Scientist: The site is a largely greasy surface of helices, interrupted by acidic side chains and ending in a basic tail, so a binder has to cover hydrocarbon without stranding charges. The target is a cardiolipin synthase N-terminal domain-containing protein from Corynebacterium glaucum.

Its sequence is: MEKNPLAELADHLLAALREGWNSLSRGQRRALGAVLVVDSTAKAIALADLARANKRRVRGPKWAWAPLITFVDILGWVSYFAAGKKR

The starting design, a 75-residue minibinder, is: MSEEEAEELAEEALEELLEALEEALEAVEEALEEAEENPGSSPSVIAFHRYLRTVLRTKYNTARIALIVVRRRRQ

This is the structural model for those sequences.
């Protein structure tokens, strides 16, 4: 069976990532998990607040905030909490 | 949520995130140092830890800057 070069590259990258991930100690996994939990919780709270907010009270369009909070990591949810709603 | 409550939440979340990132960075840097000193270490493992260190350092620096900004806004 022939594979295209991109599929072959993806297979090698996935194998390397799996090897690297499996090499992590229990402590490293716990520390990374803590980072994930705090970040995910902050994002979830920000998105829930955005969903409930009156669009007239939100700086800028609500549709722009959702991708910002989701994909721009810390800057997204911090920006929403600090400056996302009008006084 | 009020604007004051949101800013307080952001500061508290950033403080917790920074603590978690410090612990994660210490663990990764120790593991990377050990792997780089060991001649038998897999190149993939070393590369993964270097990548992870870079990602965590970037996130840490971003969180530190964000916390400074949030604290200045709250004075």
């Amino acid at each position: 069976m022939e594979k295209n070069p991109l599929a072959e590259l993806a297979d090698h990258l996935l194998a390397a990532l799996r090897e690297g991930w499996n090499s992590l100690s229990r402590g490293q996994r716990r520390a990374l998990g803590a980072v994930l939990v705090v970040d995910s919780t902050a994002k979830a709270i920000a998105l829930a607040d955005l969903a409930r907010a009156n669009k007239r009270r939100v700086r800028g369009p609500k549709w722009a905030w959702a991708p910002l909070i989701t994909f721009v990591d810390i800057l997204g949810w911090v920006s929403y909490f600090a400056a996302g709603k009008k006084r | 949520m009020s604007e004051e409550e949101a800013e307080e939440l952001a500061e508290e979340a950033l403080e917790e995130l920074l603590e978690a990132l410090e612990e994660a960075l210490e663990a990764v840097e120790e593991a990377l140092e050990e792997a780089e000193e060991n001649p038998g270490s897999s190149p993939s493992v070393i590369a993964f830890h270097r990548y992870l260190r870079t990602v965590l350092r970037t996130k840490y620096n971003t969180a530190r800057i964000a916390l400074i900004v949030v604290r200045r806004r709250r004075q």

Colleague: The binder lays two helices against that surface. All structures and outcomes here are computed, and none is confirmed by experiment. Each trial mutates the incumbent, the best binder so far, and is compared with it.

Scientist: What does L17Y/F48Y do, with a mutation in each helix?

Colleague: Computed binding goes down. Binder Y17 still meets target V35, V38 and I74, and binder Y48 keeps target L17, G20, W21 and L24, but binder K59 loses its salt bridge to target D39. These greasy patches may accommodate hydroxyl groups poorly, though neither mutation is isolated.

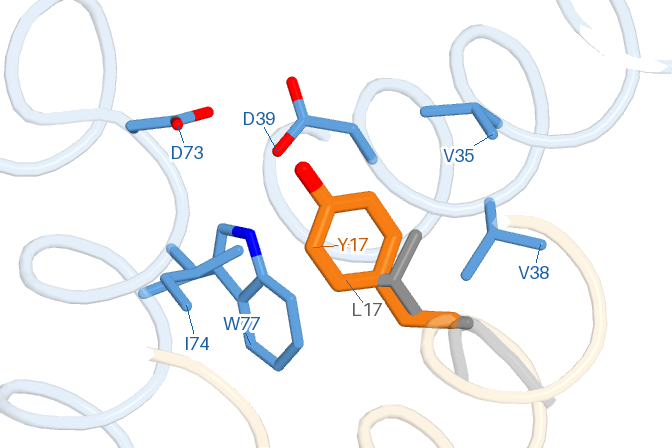
L17Y near target V35, V38 and I74, with the old side chain gray, the new one orange and target residues blue. Each close-up shows one of several predicted models, with close polar atoms joined by dashes; the description keeps to bonds found in a majority of the models.

Scientist: And A6Y/E7Q/A63F?

Colleague: It ranks far lower, and the complex can no longer be placed reliably. Originally, binder A6 rests against target F81, E7 grazes target F81 and A82, and A63 skims target I74. Aromatic rings may crowd spaces that fit alanine, but that is inference.

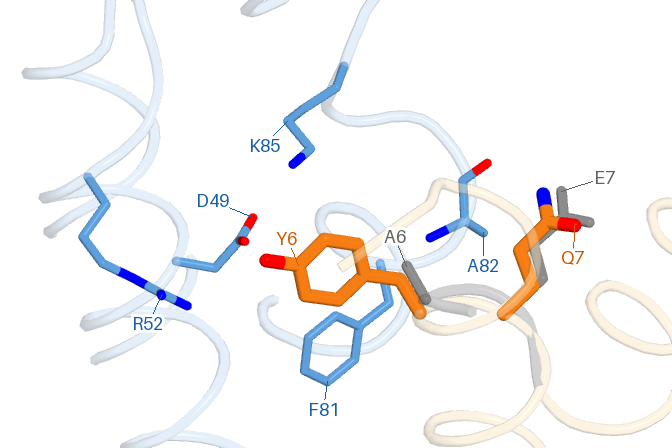
A6Y/E7Q laid onto the earlier pose, near target F81, A82 and K85.

Scientist: How does L9N/K59M fare?

Colleague: Computed binding falls sharply, leaving no trustworthy arrangement. Binder L9 covers target I45 and F81, a poor setting for asparagine's amide. Binder K59 lays its hydrocarbon stem against target V35 and I74 while pairing with target D39 and D73. Methionine can imitate the stem but not the charge. Either loss could be responsible.

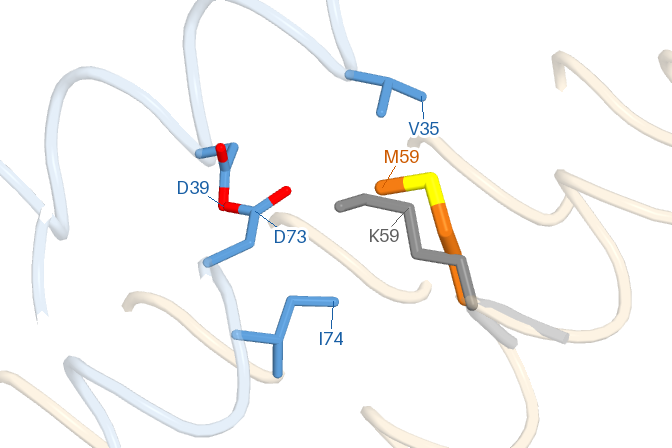
K59M beside target V35, D39, D73 and I74.

Scientist: What about F48Y/K59E, both in the second helix?

Colleague: The pair is predicted to be severely damaging, and the docking becomes uncertain. Glutamate would put a negative charge beside target D39 and D73. Since the earlier variant with F48Y keeps its binding mode, I suspect the charge reversal more.

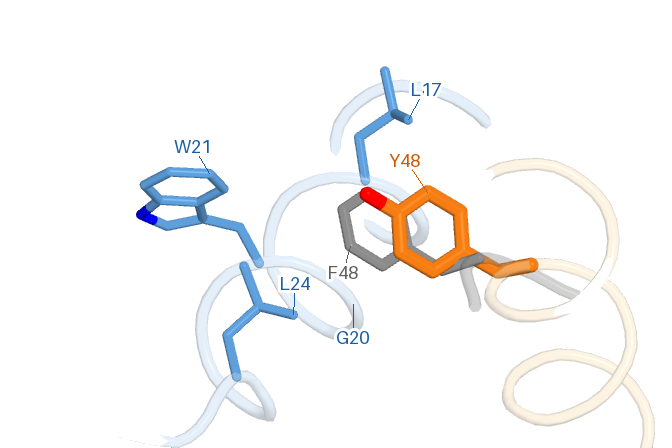
F48Y laid onto the earlier pose, with target L17, G20, W21 and L24.

Scientist: What comes of L9V/A13L/E23N in the first helix?

Colleague: It ranks higher and becomes the incumbent. Alanine at binder position 13 meets only target W77, whereas leucine also reaches target A42 and F81. Binder V9 gives up target I45 but keeps F81, and N23, like the glutamate before it, only brushes target A31. Fuller coverage of the aromatic patch plausibly helps, although the mutations share the credit.

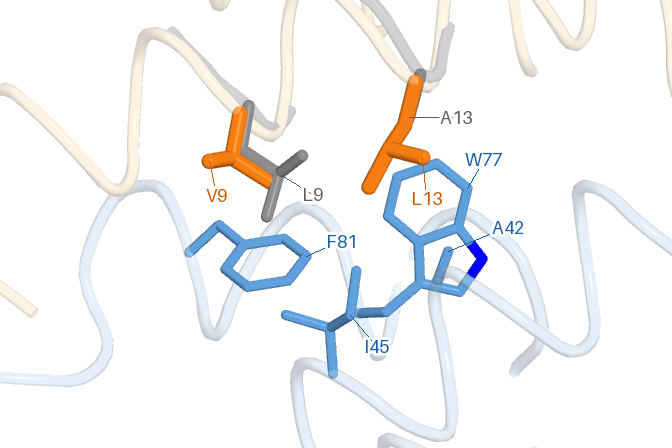
A13L and L9V with target A42, I45, W77 and F81.

Scientist: And adding A10G/A27H?

Colleague: Computed binding goes up, so both are carried forward. Binder H27 keeps alanine's contact with target Q28 and extends to target G27, where the absence of a side chain may leave room for a ring. Binder G10 largely withdraws from target F81, and binder E7 loses a salt bridge to target R87, so the contacts explain the gain only partly.

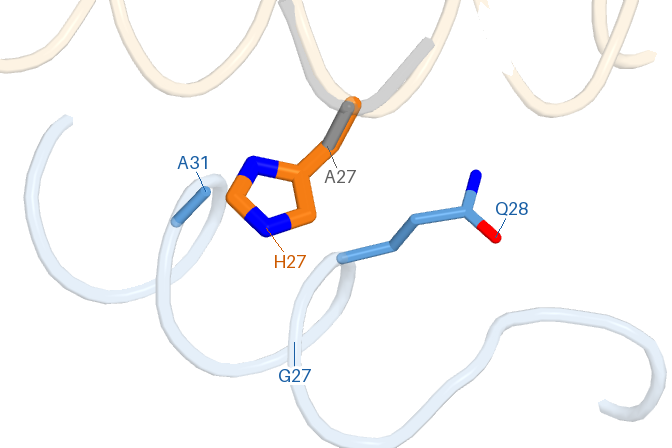
A27H with target G27, Q28 and A31.

Scientist: What happens with L21I/V45T?

Colleague: This one ranks lower. Isoleucine keeps binder position 21 against target V35. Binder V45 leans on target E19 and S23, but threonine only grazes S23, and binder L52 leaves target L32. A new hydrogen bond from binder S44 to target E19 apparently cannot make up for the thinner packing.

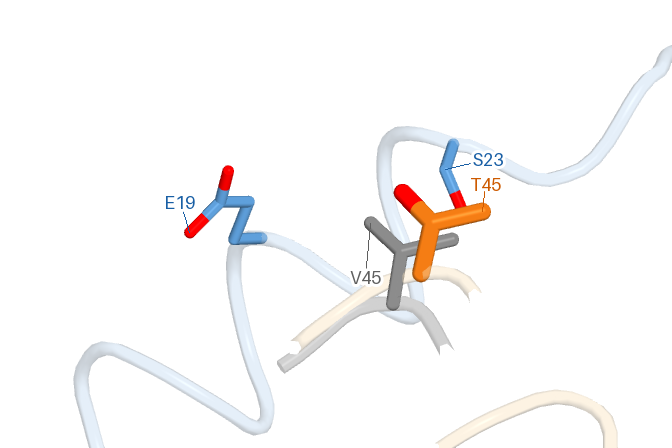
V45T beside target E19 and S23.

Scientist: How about S44I/K59I?

Colleague: Computed binding drops steeply, with no dependable model of the complex. Binder S44 sits against target A16, while isoleucine at 59 cannot form lysine's salt bridges to target D39 and D73. Leaving those acids without a partner is again the likely problem, though S44I may contribute.

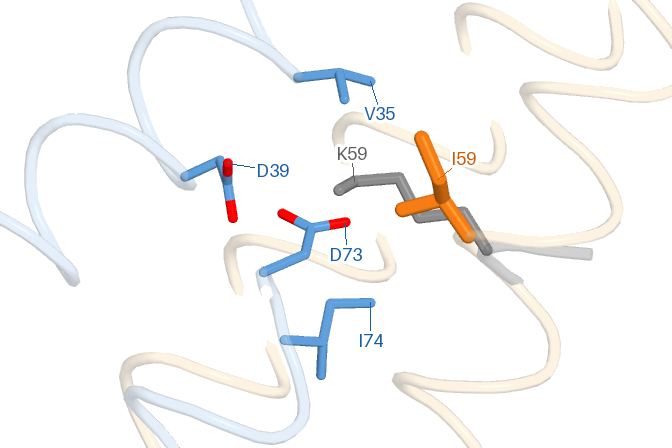
K59I laid onto the earlier pose, among target V35, D39, D73 and I74.

Scientist: M1P/R73L changes both ends of the binder. What follows?

Colleague: It ranks much lower. Binder M1 makes backbone hydrogen bonds to target D49 and K85, and proline, with its nitrogen tied into a ring, keeps only the one to K85. Binder L73 escapes arginine's unfavorable closeness to target R59, but forfeits its hydrogen bond to the target A82 backbone. Losing polar anchors may outweigh that relief.

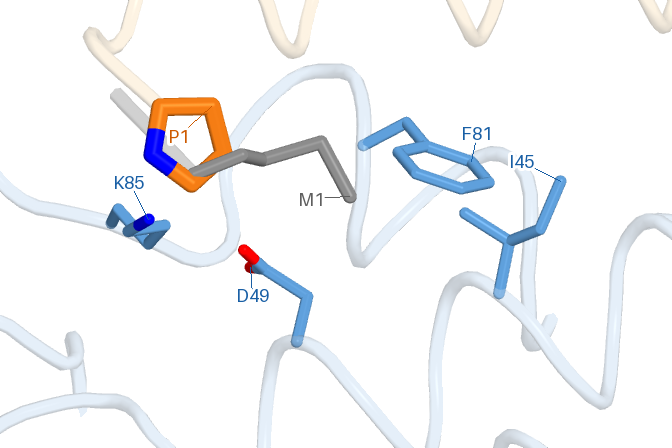
M1P near target I45, D49, F81 and K85.

Scientist: And A24D/F48L/L52I?

Colleague: These are predicted to be very damaging, and the binder has no settled placement. Aspartate would push a charge against target A31, where binder A24 lies. Leucine at 48 offers less surface to the patch around target W21, and isoleucine at 52 changes the shape facing target L32. Their effects cannot be separated.

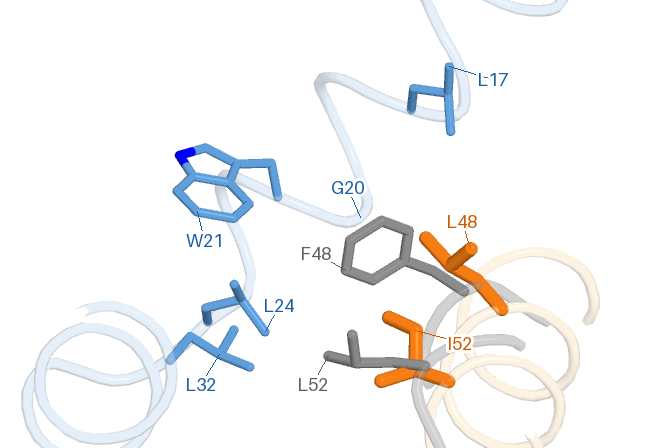
F48L and L52I laid onto the earlier pose, with target G20, W21, L24 and L32.

Scientist: What does M1K/V28Q give?

Colleague: A large fall in computed binding. Binder Q28 gains a hydrogen bond to target Q28, which valine only skims. However, binder K1 has none of methionine's hold on target D49 and K85, and binder A6 leaves target F81. Lysine may be repelled by the basic tail, loosening this end.

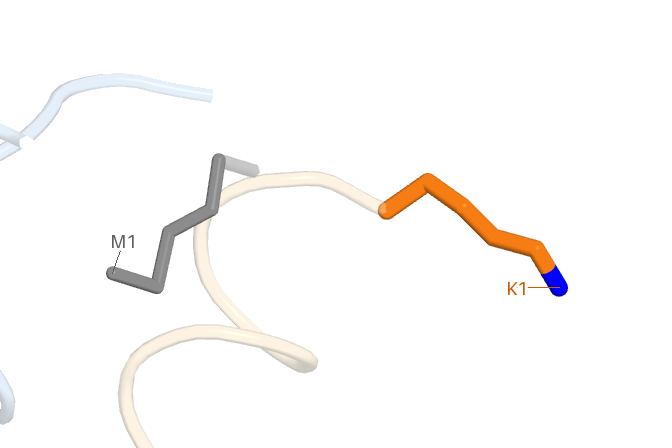
M1K with the old binder laid onto the new pose, and no target residue close enough to be drawn.

Scientist: What about L14P/A24D/F48Y?

Colleague: It ranks far below the incumbent, and its orientation is unresolved. Binder L14 covers target W77 and V78, and proline would both shrink that contact and probably disrupt the first helix. The other mutations again bring polar groups to nonpolar patches, so there are several suspects.

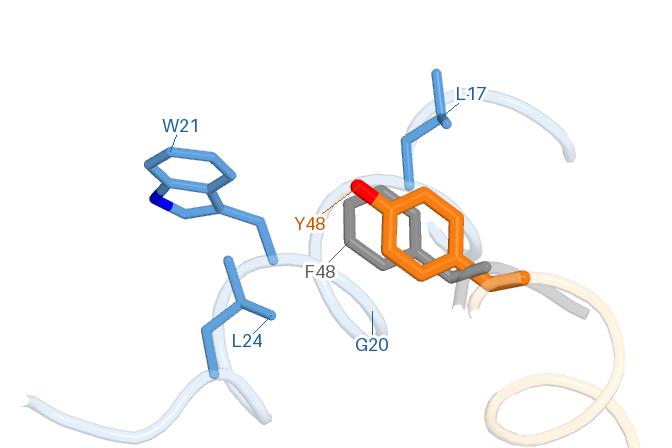
F48Y laid onto the earlier pose, beside target L17, G20, W21 and L24.

Scientist: How do the larger side chains of L17W/A20M do?

Colleague: Computed binding goes down heavily, and no convincing complex emerges. Binder L17 nestles among target V38, I74 and W77, with binder A20 against target A34 and V35. These spaces may already be full, which would also fit the earlier decline with tyrosine at 17.

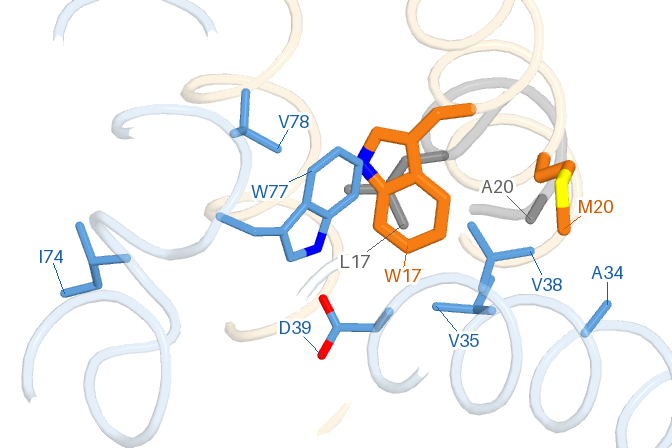
L17W and A20M with target A34, V35, V38, I74 and W77.

Scientist: And A24M/S42T?

Colleague: The variant ranks lower. Binder M24 reaches beyond target A31 to Q28 and L32, but binder L52 and L56 both lose target L32, and binder K59 loses target V35. Methionine may be wedging the second helix away. In the loop, binder T42 also drops serine's hydrogen bond to target E19.

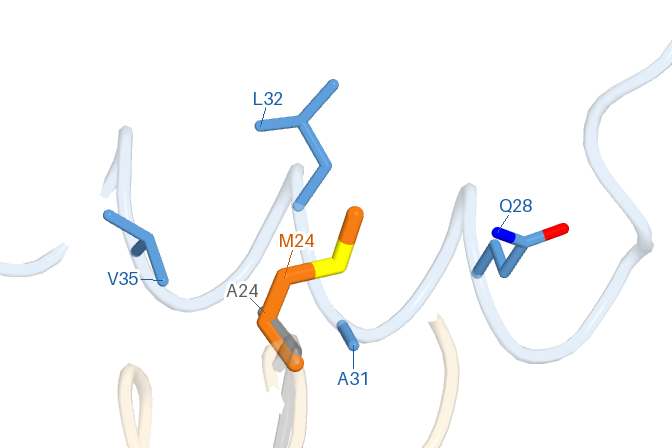
A24M among target Q28, A31, L32 and V35.

Scientist: What is the result of L14A/N23M/T62M?

Colleague: The combination is predicted to be damaging. Binder A14 hardly reaches target W77 and loses V78. Binder M23 sits more fully on target A31, and M62 keeps threonine's partners, target I74 and L75, but binder K59 parts from target V35 and D39. Both the gap at 14 and the lost salt bridge could matter.

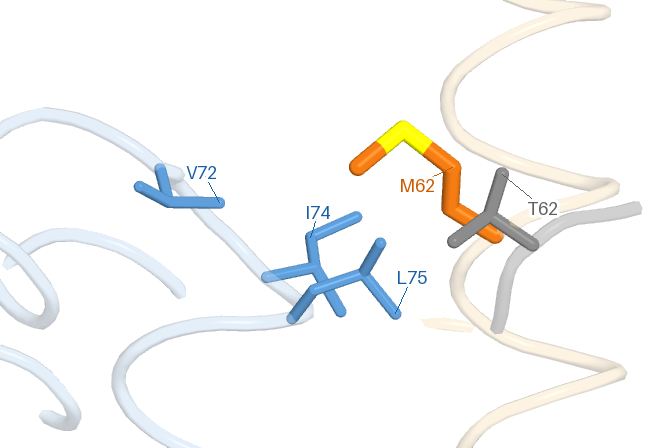
T62M beside target V72, I74 and L75.

Scientist: How does A24S/K59R compare?

Colleague: It is predicted to be tolerated, ranking about level, so the incumbent stays. Binder S24 is small enough to keep alanine's place on target A31. Binder R59 loses lysine's contact with target V35 and I74 yet retains the salt bridges to D39 and D73. Alongside the methionine, glutamate and isoleucine variants, this suggests that positive charge matters most there.

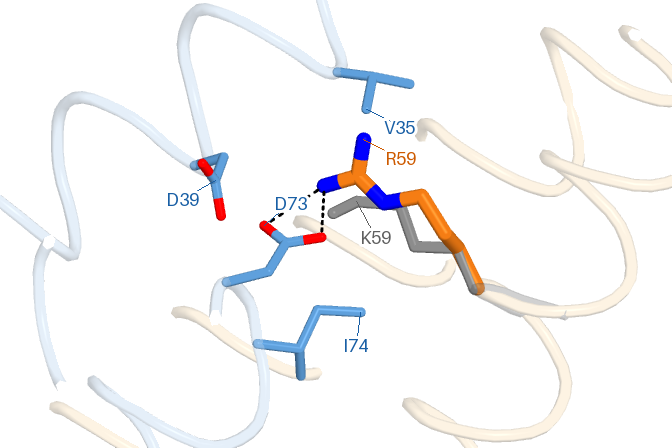
K59R with target V35, D39, D73 and I74.

Scientist: What about E3A/E7Q, near the binder's N-terminus?

Colleague: The pair is predicted to be advantageous and joins the incumbent. Both glutamates make only glancing contact, whereas binder A3 settles against target K85 and R87. Binder Q7 lies on target A82 and hydrogen bonds to its backbone, while also making a main-chain hydrogen bond with target F81. Neutral residues seem to allow a closer fit despite the basic tail. E7Q's earlier poor showing may therefore reflect its aromatic companions.

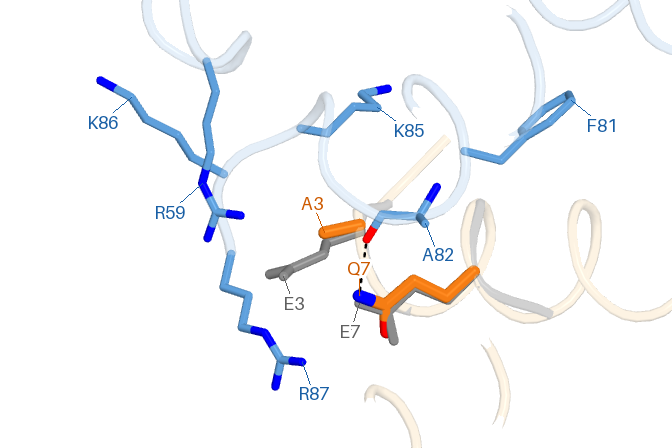
E3A and E7Q with target F81, A82, K85 and R87.

Scientist: And S44Y/I68R?

Colleague: Computed binding is essentially unchanged, and neither is kept. Binder Y44 meets target A16 just as serine does, and binder position 68 stays clear of the target with either side chain. Room for tyrosine at 44 also points toward K59I as the trouble in S44I/K59I.

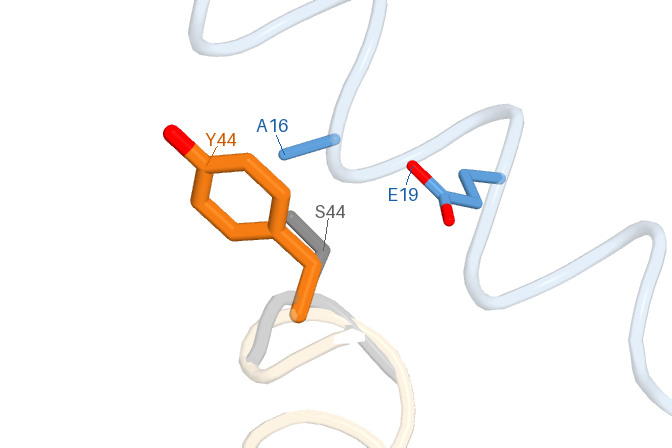
S44Y near target A16 and E19.

Scientist: What does G10A/A66S do?

Colleague: It ranks about the same, so the incumbent stands. Binder A10 regains target F81, but binder Q7 loses its main-chain hydrogen bond to that residue, perhaps an even trade. Binder S66 touches target V78 as alanine does. Glycine at 10 thus looks optional, hinting that A27H drives the earlier gain.

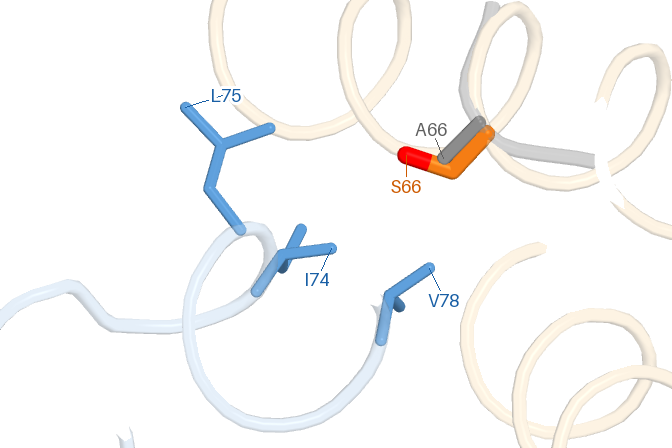
A66S with target I74, L75 and V78.

Scientist: Which design is best overall?

Colleague: The one carrying E3A/E7Q/L9V/A10G/A13L/E23N/A27H. It ranks far higher than the start, and its interface is predicted with confidence.

Its sequence is: MSAEEAQEVGEELLEELLEALENALEHVEEALEEAEENPGSSPSVIAFHRYLRTVLRTKYNTARIALIVVRRRRQ

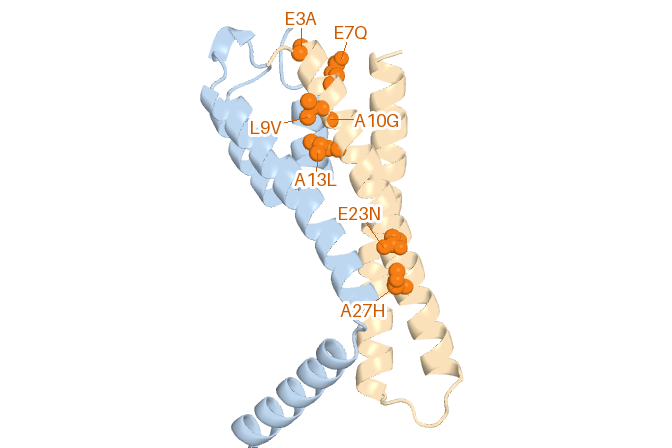
The whole final complex, with the target pale blue, the binder pale orange and side chains that differ from the start as orange spheres.

Scientist: So what does this target want from a binder?

Colleague: The predictions favor a closely fitted hydrophobic face with a positive charge at binder position 59, lysine or arginine, to pair with target D39 and D73. Leucines at binder 13, 14 and 17 cover the region around target V38, W77, V78 and F81, while phenylalanine at 48 suits the patch around target W21. Small residues appear best at binder 6, 20 and 24.

At the edges, the favored design has methionine at 1 with backbone bonds to target D49 and K85, alanine at 3 and glutamine at 7 by the target's tail, histidine at 27 over target G27, and serine at 42 bonded to target E19. Binder positions 44 and 68 look permissive.

The predictions argue against removing the charge at 59, disturbing the N-terminal anchor, putting proline within the first helix, and forcing bulky or charged groups into snug nonpolar sites. Because the mutations come in groups, each single-position preference remains an inference.